The target was glutaredoxin-1 from Enterobacterales.

Target sequence: MYVVIFGNRSCPYCILAKEFAKKIKDNCNDFDYRYVDIYSENITKEDLSKIAGKHIETVPQIFIDKKHIGGYIDFKSYIEMLNK

Starting nanobody, numbered sequentially along the chain: QVQLQESGGGLVQAGGSLRLSCAASGRTFSDYSMGWFRQAPGKEREFVTAINSSGSSTNYADSVKGRFTISRDNAKNTAYLQMNSLKPEDTAVYYCAGDTWPLLSREEDYDYWGQGTQVTVSS

Co-folded model of the target and the binder:
Amino acid sequence: MYVVIFGNRSCPYCILAKEFAKKIKDNCNDFDYRYVDIYSENITKEDLSKIAGKHIETVPQIFIDKKHIGGYIDFKSYIEMLNK
Amino acid sequence: QVQLQESGGGLVQAGGSLRLSCAASGRTFSDYSMGWFRQAPGKEREFVTAINSSGSSTNYADSVKGRFTISRDNAKNTAYLQMNSLKPEDTAVYYCAGDTWPLLSREEDYDYWGQGTQVTVSS
């Protein structure tokens, strides 16, 4: 499982998503993630909208194996559903 | 799928200029972000520059900032690398690469690659 989190450095939900992914990686060998600061990587919300297939106005945006999951709450819910 | 072919490489003296082209065929070019990488003999392939699918955003390696310019013409299915103020350390095989995602700084970010074109900068 490969998770990509698009966010920025000051966003509280971005920090929570990053910390949640790090905790999973520390406890699971079959999990990896990449945290991407959209400001430093020059990634636009138009770019995110294109790969999400819908209008994106906010961060964080989480993708799992290139499929758009949503924000932090959606990310948590998705992971919790897999553990059932 | 997209197929990529570089052209425009050659021998040039230090301080000179070259323009590389990356012609795309196959699937819709306007869906792809494009990147340029280079590999000098005995070294790993390194990131040079990238441009998003619309052309609104670019990134450059520090070593080429101010000297190289990436551009694209979606009507011609072509990306370009304008290389100015060339130095001997710019000598490498230059590869264009493409991907539908906006993560563009790493070799593994790209699914599609050209065959490469040689650039040689003599002192």
């Amino acid at each position: 499982m490969y998770v990509v989190i698009f966010g920025n450095r000051s966003c509280p939900y971005c920090i929570l998503a990053k910390e949640f992914a790090k905790k999973i990686k520390d406890n699971c060998n079959d999990f990896d993630y990449r945290y991407v600061d959209i400001y430093s990587e020059n990634i636009t919300k138009e770019d995110l909208s294109k790969i999400a297939g819908k209008h994106i106005e906010t961060v964080p945006q989480i993708f799992i194996d290139k499929k758009h999951i949503g924000g932090y709450i959606d990310f948590k819910s998705y992971i919790e559903m897999l553990n059932k | 799928q997209v197929q990529l072919q570089e052209s425009g490489g050659g021998l040039v003296q230090a301080g000179g200029s070259l323009r590389l082209s990356c012609a795309a065929s196959g699937r819709t070019f306007s869906d792809y972000s494009m990147g340029w990488f280079r590999q000098a003999p005995g070294k790993e392939r390194e990131f040079v520059t990238a441009i998003n699918s619309s052309g609104s955003s670019t990134n450059y390696a520090d070593s080429v900032k101010g000297r190289f310019t990436i551009s694209r013409d979606n009507a011609k299915n072509t990306a370009y690398l304008q290389m100015n103020s060339l130095k001997p350390e710019d000598t490498a095989v230059y590869y264009c690469a493409g991907d539908t995602w906006p993560l563009l700084s790493r070799e593994e970010d790209y699914d599609y690659w050209g065959q490469g074109t040689q650039v040689t900068v003599s002192s």

All the structures here are computer predictions, and every effect on binding was estimated from those models rather than measured.

The first design made three changes to the nanobody, S57R, P102F and S105H, and predicted binding was greatly reduced. In the reference, for now the starting sequence, Ser57 in CDR2 hydrogen-bonded to the backbone of the target's Asn42. In CDR3, Pro102 rested against the target's Ile43, Asp47 and Ile51, while Ser105 only grazed it. Larger side chains may have crowded the interface, but the model gave no reliable complex to inspect.

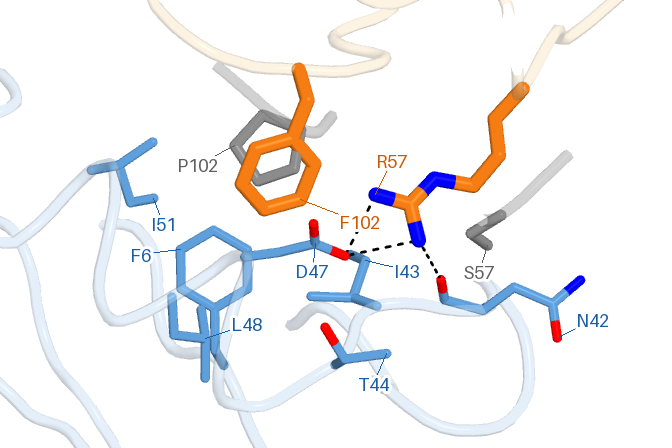
P102F and S57R near the target's Asn42, Ile43, Asp47 and Ile51, with old side chains gray, new ones orange and target residues blue. In every panel, a dashed line is a polar contact in that particular model; the discussion ignores those that don't recur across predictions.

Next came S53W, W101F and S105D, which made a poorer predicted binder. Ser53 had hydrogen-bonded to the target's Lys50, and Trp101 had covered a largely hydrophobic patch formed by the target's Val4, Phe6, Ile51, Phe63 and Lys66. Phenylalanine offers less surface than tryptophan, though with three changes and an uncertain pose, the cause stayed open.

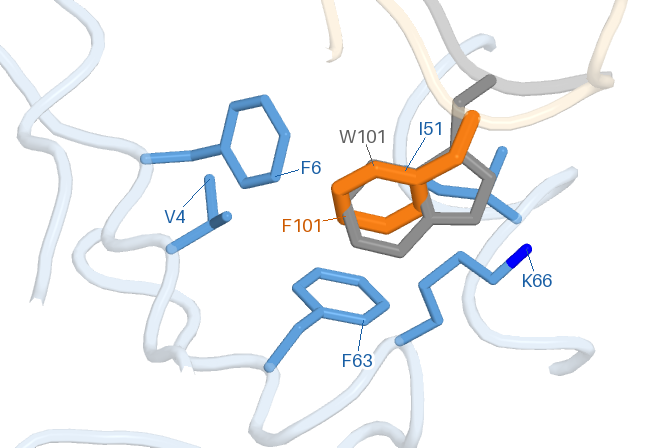
W101F beside the target's Val4, Phe6, Ile51, Phe63 and Lys66.

With S54R alone, the nanobody was much less likely to bind, by the model. Ser54 in CDR2 had made no consistent contact with the target, and the variant could not be placed with confidence, so the contacts did not explain the drop.

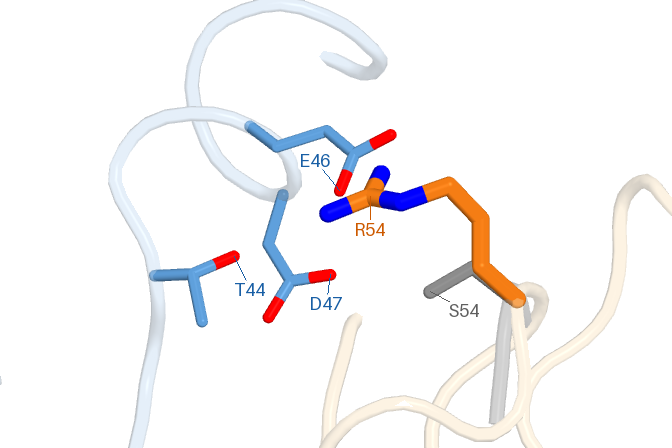
S54R, overlaid on the reference pose, near the target's Thr44, Glu46 and Asp47.

Combining D31S, W101F and L103F sharply reduced predicted binding. Asp31 in CDR1 had formed a salt bridge with the target's Lys50, which neutral serine cannot do. The other changes altered both Trp101 and Leu103, which lay against the target's Val4, Phe6, Arg34 and Val36. No dependable pose emerged to separate these effects.

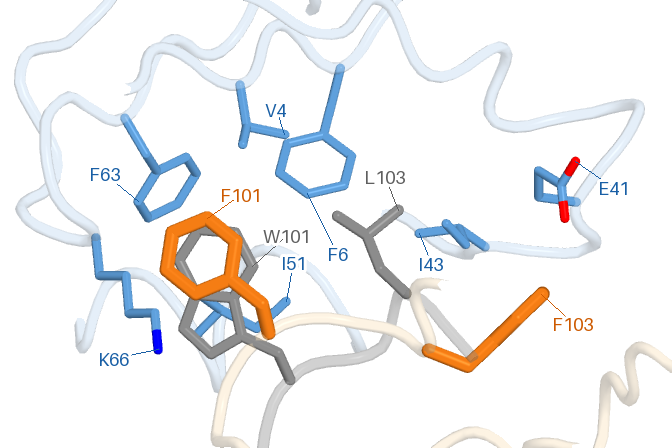
W101F and L103F among the target's Val4, Phe6, Ile51 and Phe63.

The design with S53E, T58Y and P102I was a far poorer predicted binder. Glutamate at 53 might have paired with the target's Lys50, but it also brought negative charge near the target's Asp47. Thr58 had bonded to the target's Asn42 through its backbone, and replacing Pro102 removed a ring that stiffens CDR3. Any of these could have mattered, as the complex was left unresolved.

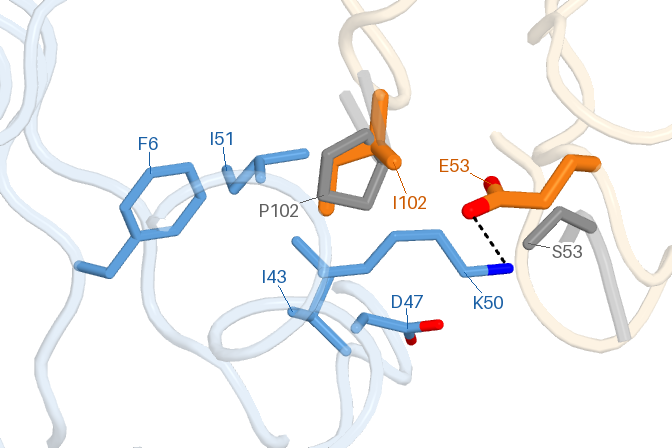
P102I and S53E near the target's Ile43, Asp47, Lys50 and Ile51.

Then came N52Y, W101V and L103E, and predicted binding improved greatly. The nanobody shifted on the target. Where Asn52 had hydrogen-bonded to the target's Asp47, Tyr52 laid its broad ring against Ile43, Asp47 and Ile51. Val101 had only a glancing contact with the patch that tryptophan had covered. Glu103 sat against the target's Tyr2 and Arg34, forming a salt bridge with the arginine that leucine could not make.

In the shift, the nanobody's Ser53 and Ser54 gained hydrogen bonds to Asp47, while its Ser30 and Ser53 lost theirs to Lys50, and Ser57 its bond to Asn42. The three changes were carried forward together, and this design became the reference.

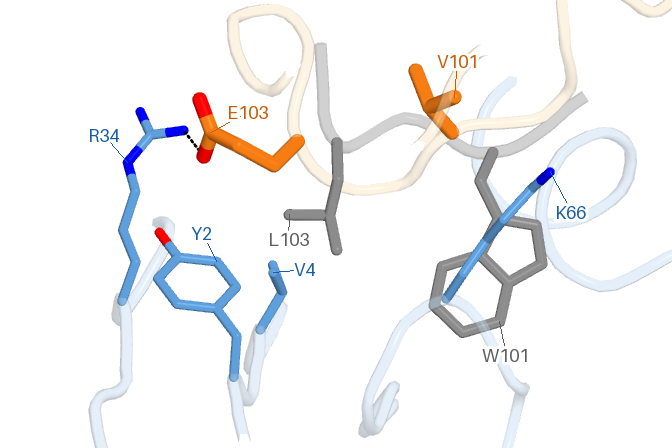
L103E and W101V near the target's Tyr2, Val4, Arg34 and Lys66, with the old binder overlaid on the new pose.

On that background, Y52D, S54F and D109N left the nanobody far less likely to bind in the model, with no trustworthy pose. Aspartate replaced the Tyr52 ring with a negative charge beside the target's Asp47, and phenylalanine removed the Ser54 hydroxyl near that same residue. Both were plausible costs. Asp109 in CDR3 had bonded to the target's Lys66 through its backbone, which asparagine could in principle still do.

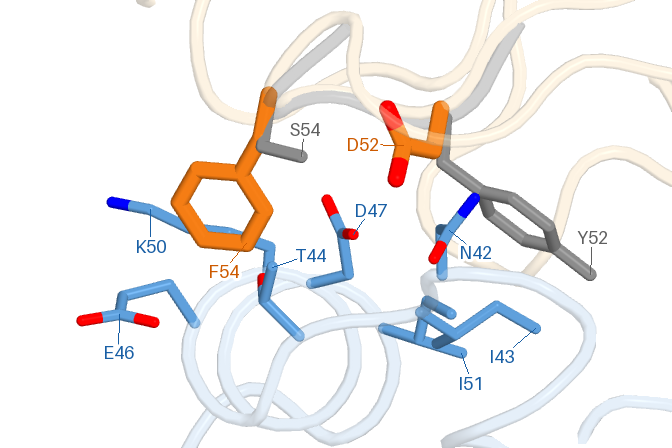
S54F and Y52D, overlaid on the reference pose, near the target's Ile43, Asp47 and Ile51.

The single reversion E103L greatly reduced predicted binding, and the model no longer settled on a complex. Leucine had served in the starting pose, but here it removed the carboxylate paired with the target's Arg34. The shifted arrangement apparently depended on that charge.

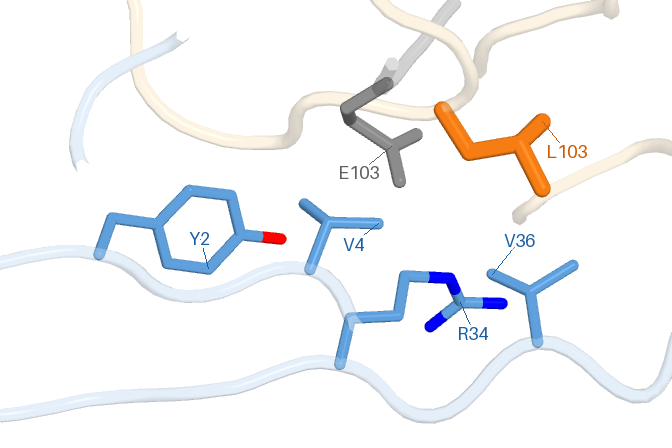
E103L beside the target's Tyr2, Val4, Arg34 and Val36.

S57D, R106K and D109S together gave a much poorer predicted binder. In the reference, Ser57 hydrogen-bonded to the backbone of the target's Glu41 and touched Ile43, while Arg106 leaned on the target's Tyr2 and Asp109 on its Lys66. A new acid near Glu41 could have been repelled, but without a credible pose that remained a guess.

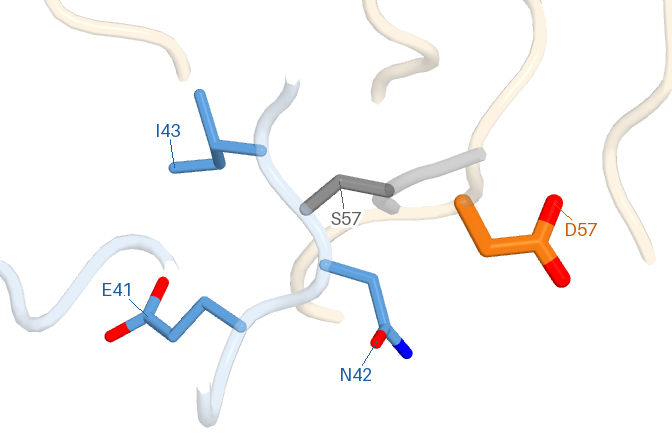
S57D, overlaid on the reference pose, beside the target's Glu41, Asn42 and Ile43.

After S56T, predicted binding was essentially unchanged. Serine and threonine at this CDR2 position both hydrogen-bonded to the backbone of the target's Asn42. Threonine kept the hydroxyl, and its extra methyl group seemed to add little. The reference retained serine.

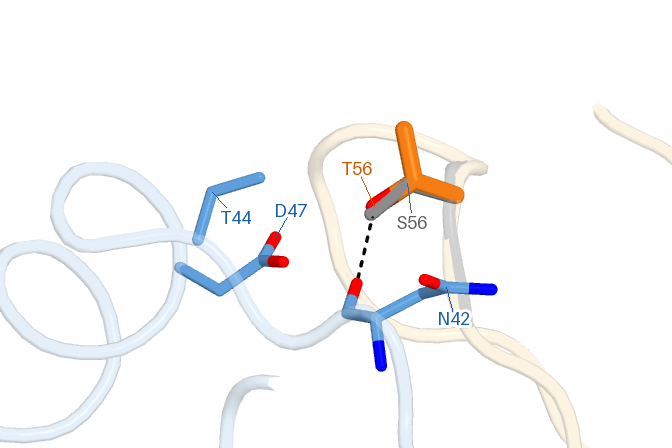
S56T near the target's Asn42, Thr44 and Asp47.

A design carrying T100V, E103D and R106F was much less likely to bind, according to the model. All three changes lay in CDR3. Thr100, which only brushed the target, lost its hydroxyl, the acid facing the target's Arg34 was shortened, and the arginine against the target's Tyr2 became an uncharged ring. The predicted placement was too uncertain to tell them apart.

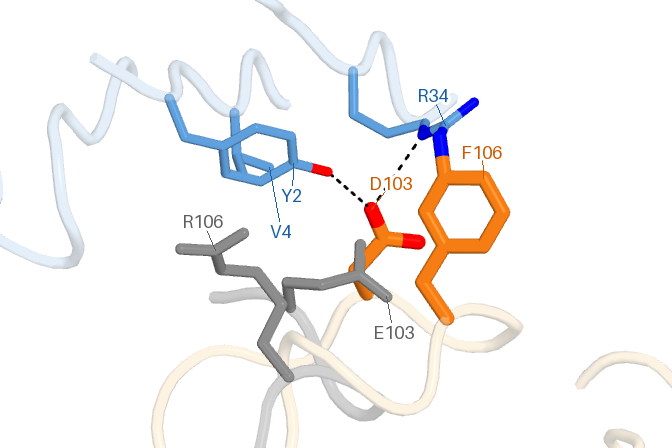
E103D and R106F near the target's Tyr2, Val4 and Arg34.

Y52R by itself lowered predicted binding steeply and left no convincing pose. Arginine might seem a natural partner for the target's Asp47, but Tyr52 had also covered the target's Ile43 and Ile51. A flexible, charged side chain was probably a poor substitute for a flat ring on those hydrophobic residues.

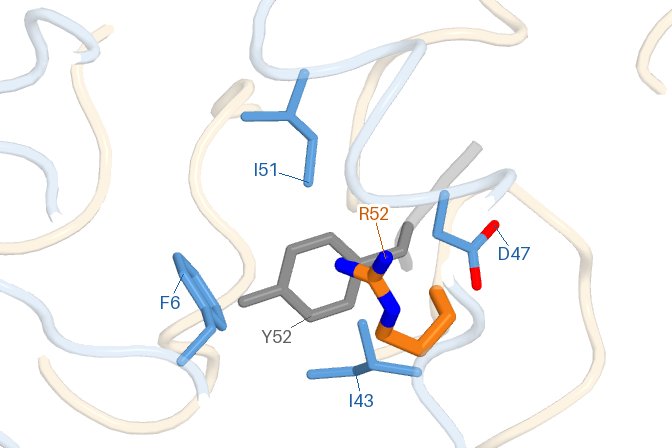
Y52R among the target's Phe6, Ile43, Asp47 and Ile51.

When Y52R was joined by S57P and D109E, the result was again a far poorer predicted binder, with no clear pose. Proline lacks the hydroxyl of Ser57, which had bonded to the target's Glu41 backbone, and glutamate lengthened the acid beside the target's Lys66. Since Y52R alone had caused a large drop, little could be learned about either addition.

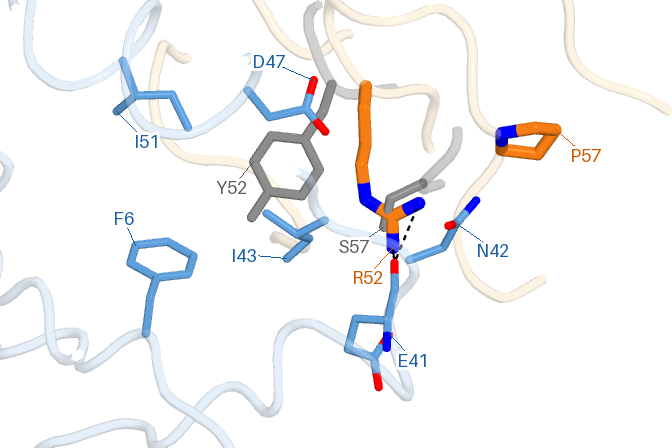
Y52R and S57P near the target's Glu41, Ile43, Asp47 and Ile51.

E103D on its own improved predicted binding. Aspartate kept the salt bridge to the target's Arg34 and the packing against Tyr2 and Arg34, and it added a hydrogen bond to Tyr2. The shorter side chain seemed to position its carboxylate to serve both partners, even though the nanobody's Asp99 and Asp111 lost salt bridges to the target's Lys66.

This design became the reference. It also suggested that the earlier drop with E103D had come from its companions, T100V, R106F or both.

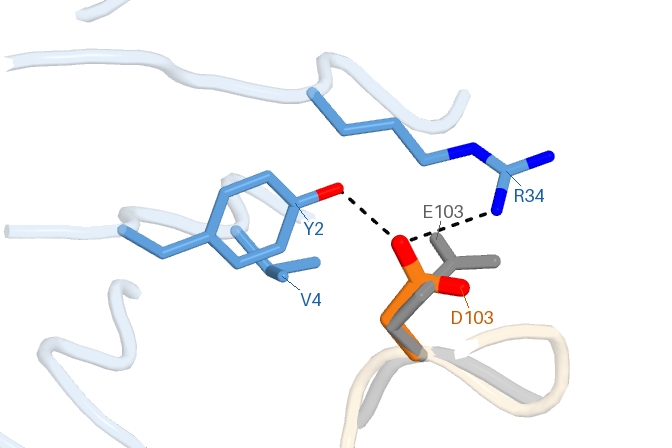
E103D beside the target's Tyr2, Val4 and Arg34.

With T100N, D103I and R106H, predicted binding was heavily reduced. Isoleucine could keep neither the salt bridge to the target's Arg34 nor the hydrogen bond to its Tyr2, echoing the result with leucine. But the lightly touching Thr100 and the Tyr2 contact at Arg106 were altered too, and the complex was not reliably modelled, so isoleucine could not be singled out.

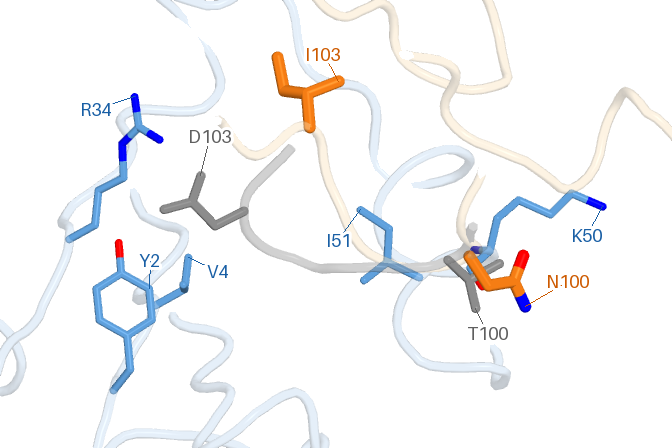
D103I and T100N, overlaid on the reference pose, near the target's Tyr2, Arg34, Lys50 and Ile51.

The change D31P made the nanobody far less likely to bind, by the model. Asp31 had packed against the target's Lys50 and formed a salt bridge with it, whereas proline made no lasting contact. Ser53 and Ser54 also each lost a hydrogen bond to the target's Asp47. The salt bridges from Asp99 and Asp111 to the target's Lys66 returned, but evidently did not compensate.

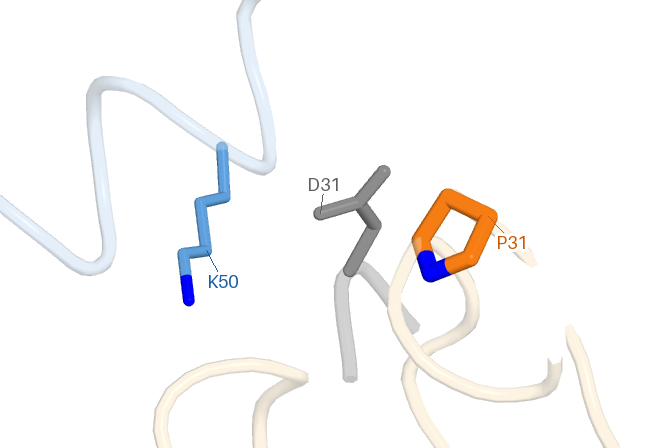
D31P beside the target's Lys50.

The best design overall therefore carried N52Y, W101V and L103D relative to the start. It was a far better predicted binder, with a confidently modelled interface.

Final nanobody: QVQLQESGGGLVQAGGSLRLSCAASGRTFSDYSMGWFRQAPGKEREFVTAIYSSGSSTNYADSVKGRFTISRDNAKNTAYLQMNSLKPEDTAVYYCAGDTVPDLSREEDYDYWGQGTQVTVSS

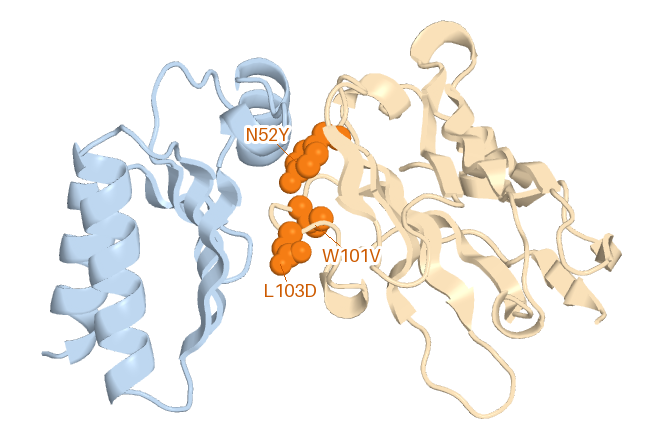
The whole final complex, with the target pale blue, the nanobody pale orange and the side chains that differ from the start as orange spheres.

For this target, the predictions favor hydrophobic packing flanked by well-placed acids. An aromatic ring at nanobody position 52 covers the target's Ile43, Asp47 and Ile51. With the small Val101 beside it, Pro102 occupies the target patch of Val4, Phe6, Ile51, Phe63 and Lys66 that Trp101 once held. Position 103 does best with an acid, aspartate ahead of glutamate, to meet the target's Arg34 and Tyr2, and Asp31 pairs with the target's Lys50.

Around these, the models favor small hydroxyl side chains in CDR2, with Ser53 and Ser54 bonding to the target's Asp47, and Ser56 and Ser57 to its backbone at Asn42 and Glu41. Threonine also fits at 56. Arg106 and Asp109 add contacts with the target's Tyr2 and Lys66, though neither was tested alone.

The predictions argue against arginine at 52, proline at 31 and a hydrophobic side chain at 103 in this pose, and against arginine at 54, tried only on the starting design. They also give little reason to chase salt bridges to the target's Lys66 at the expense of the contacts with Lys50, Asp47 and Arg34.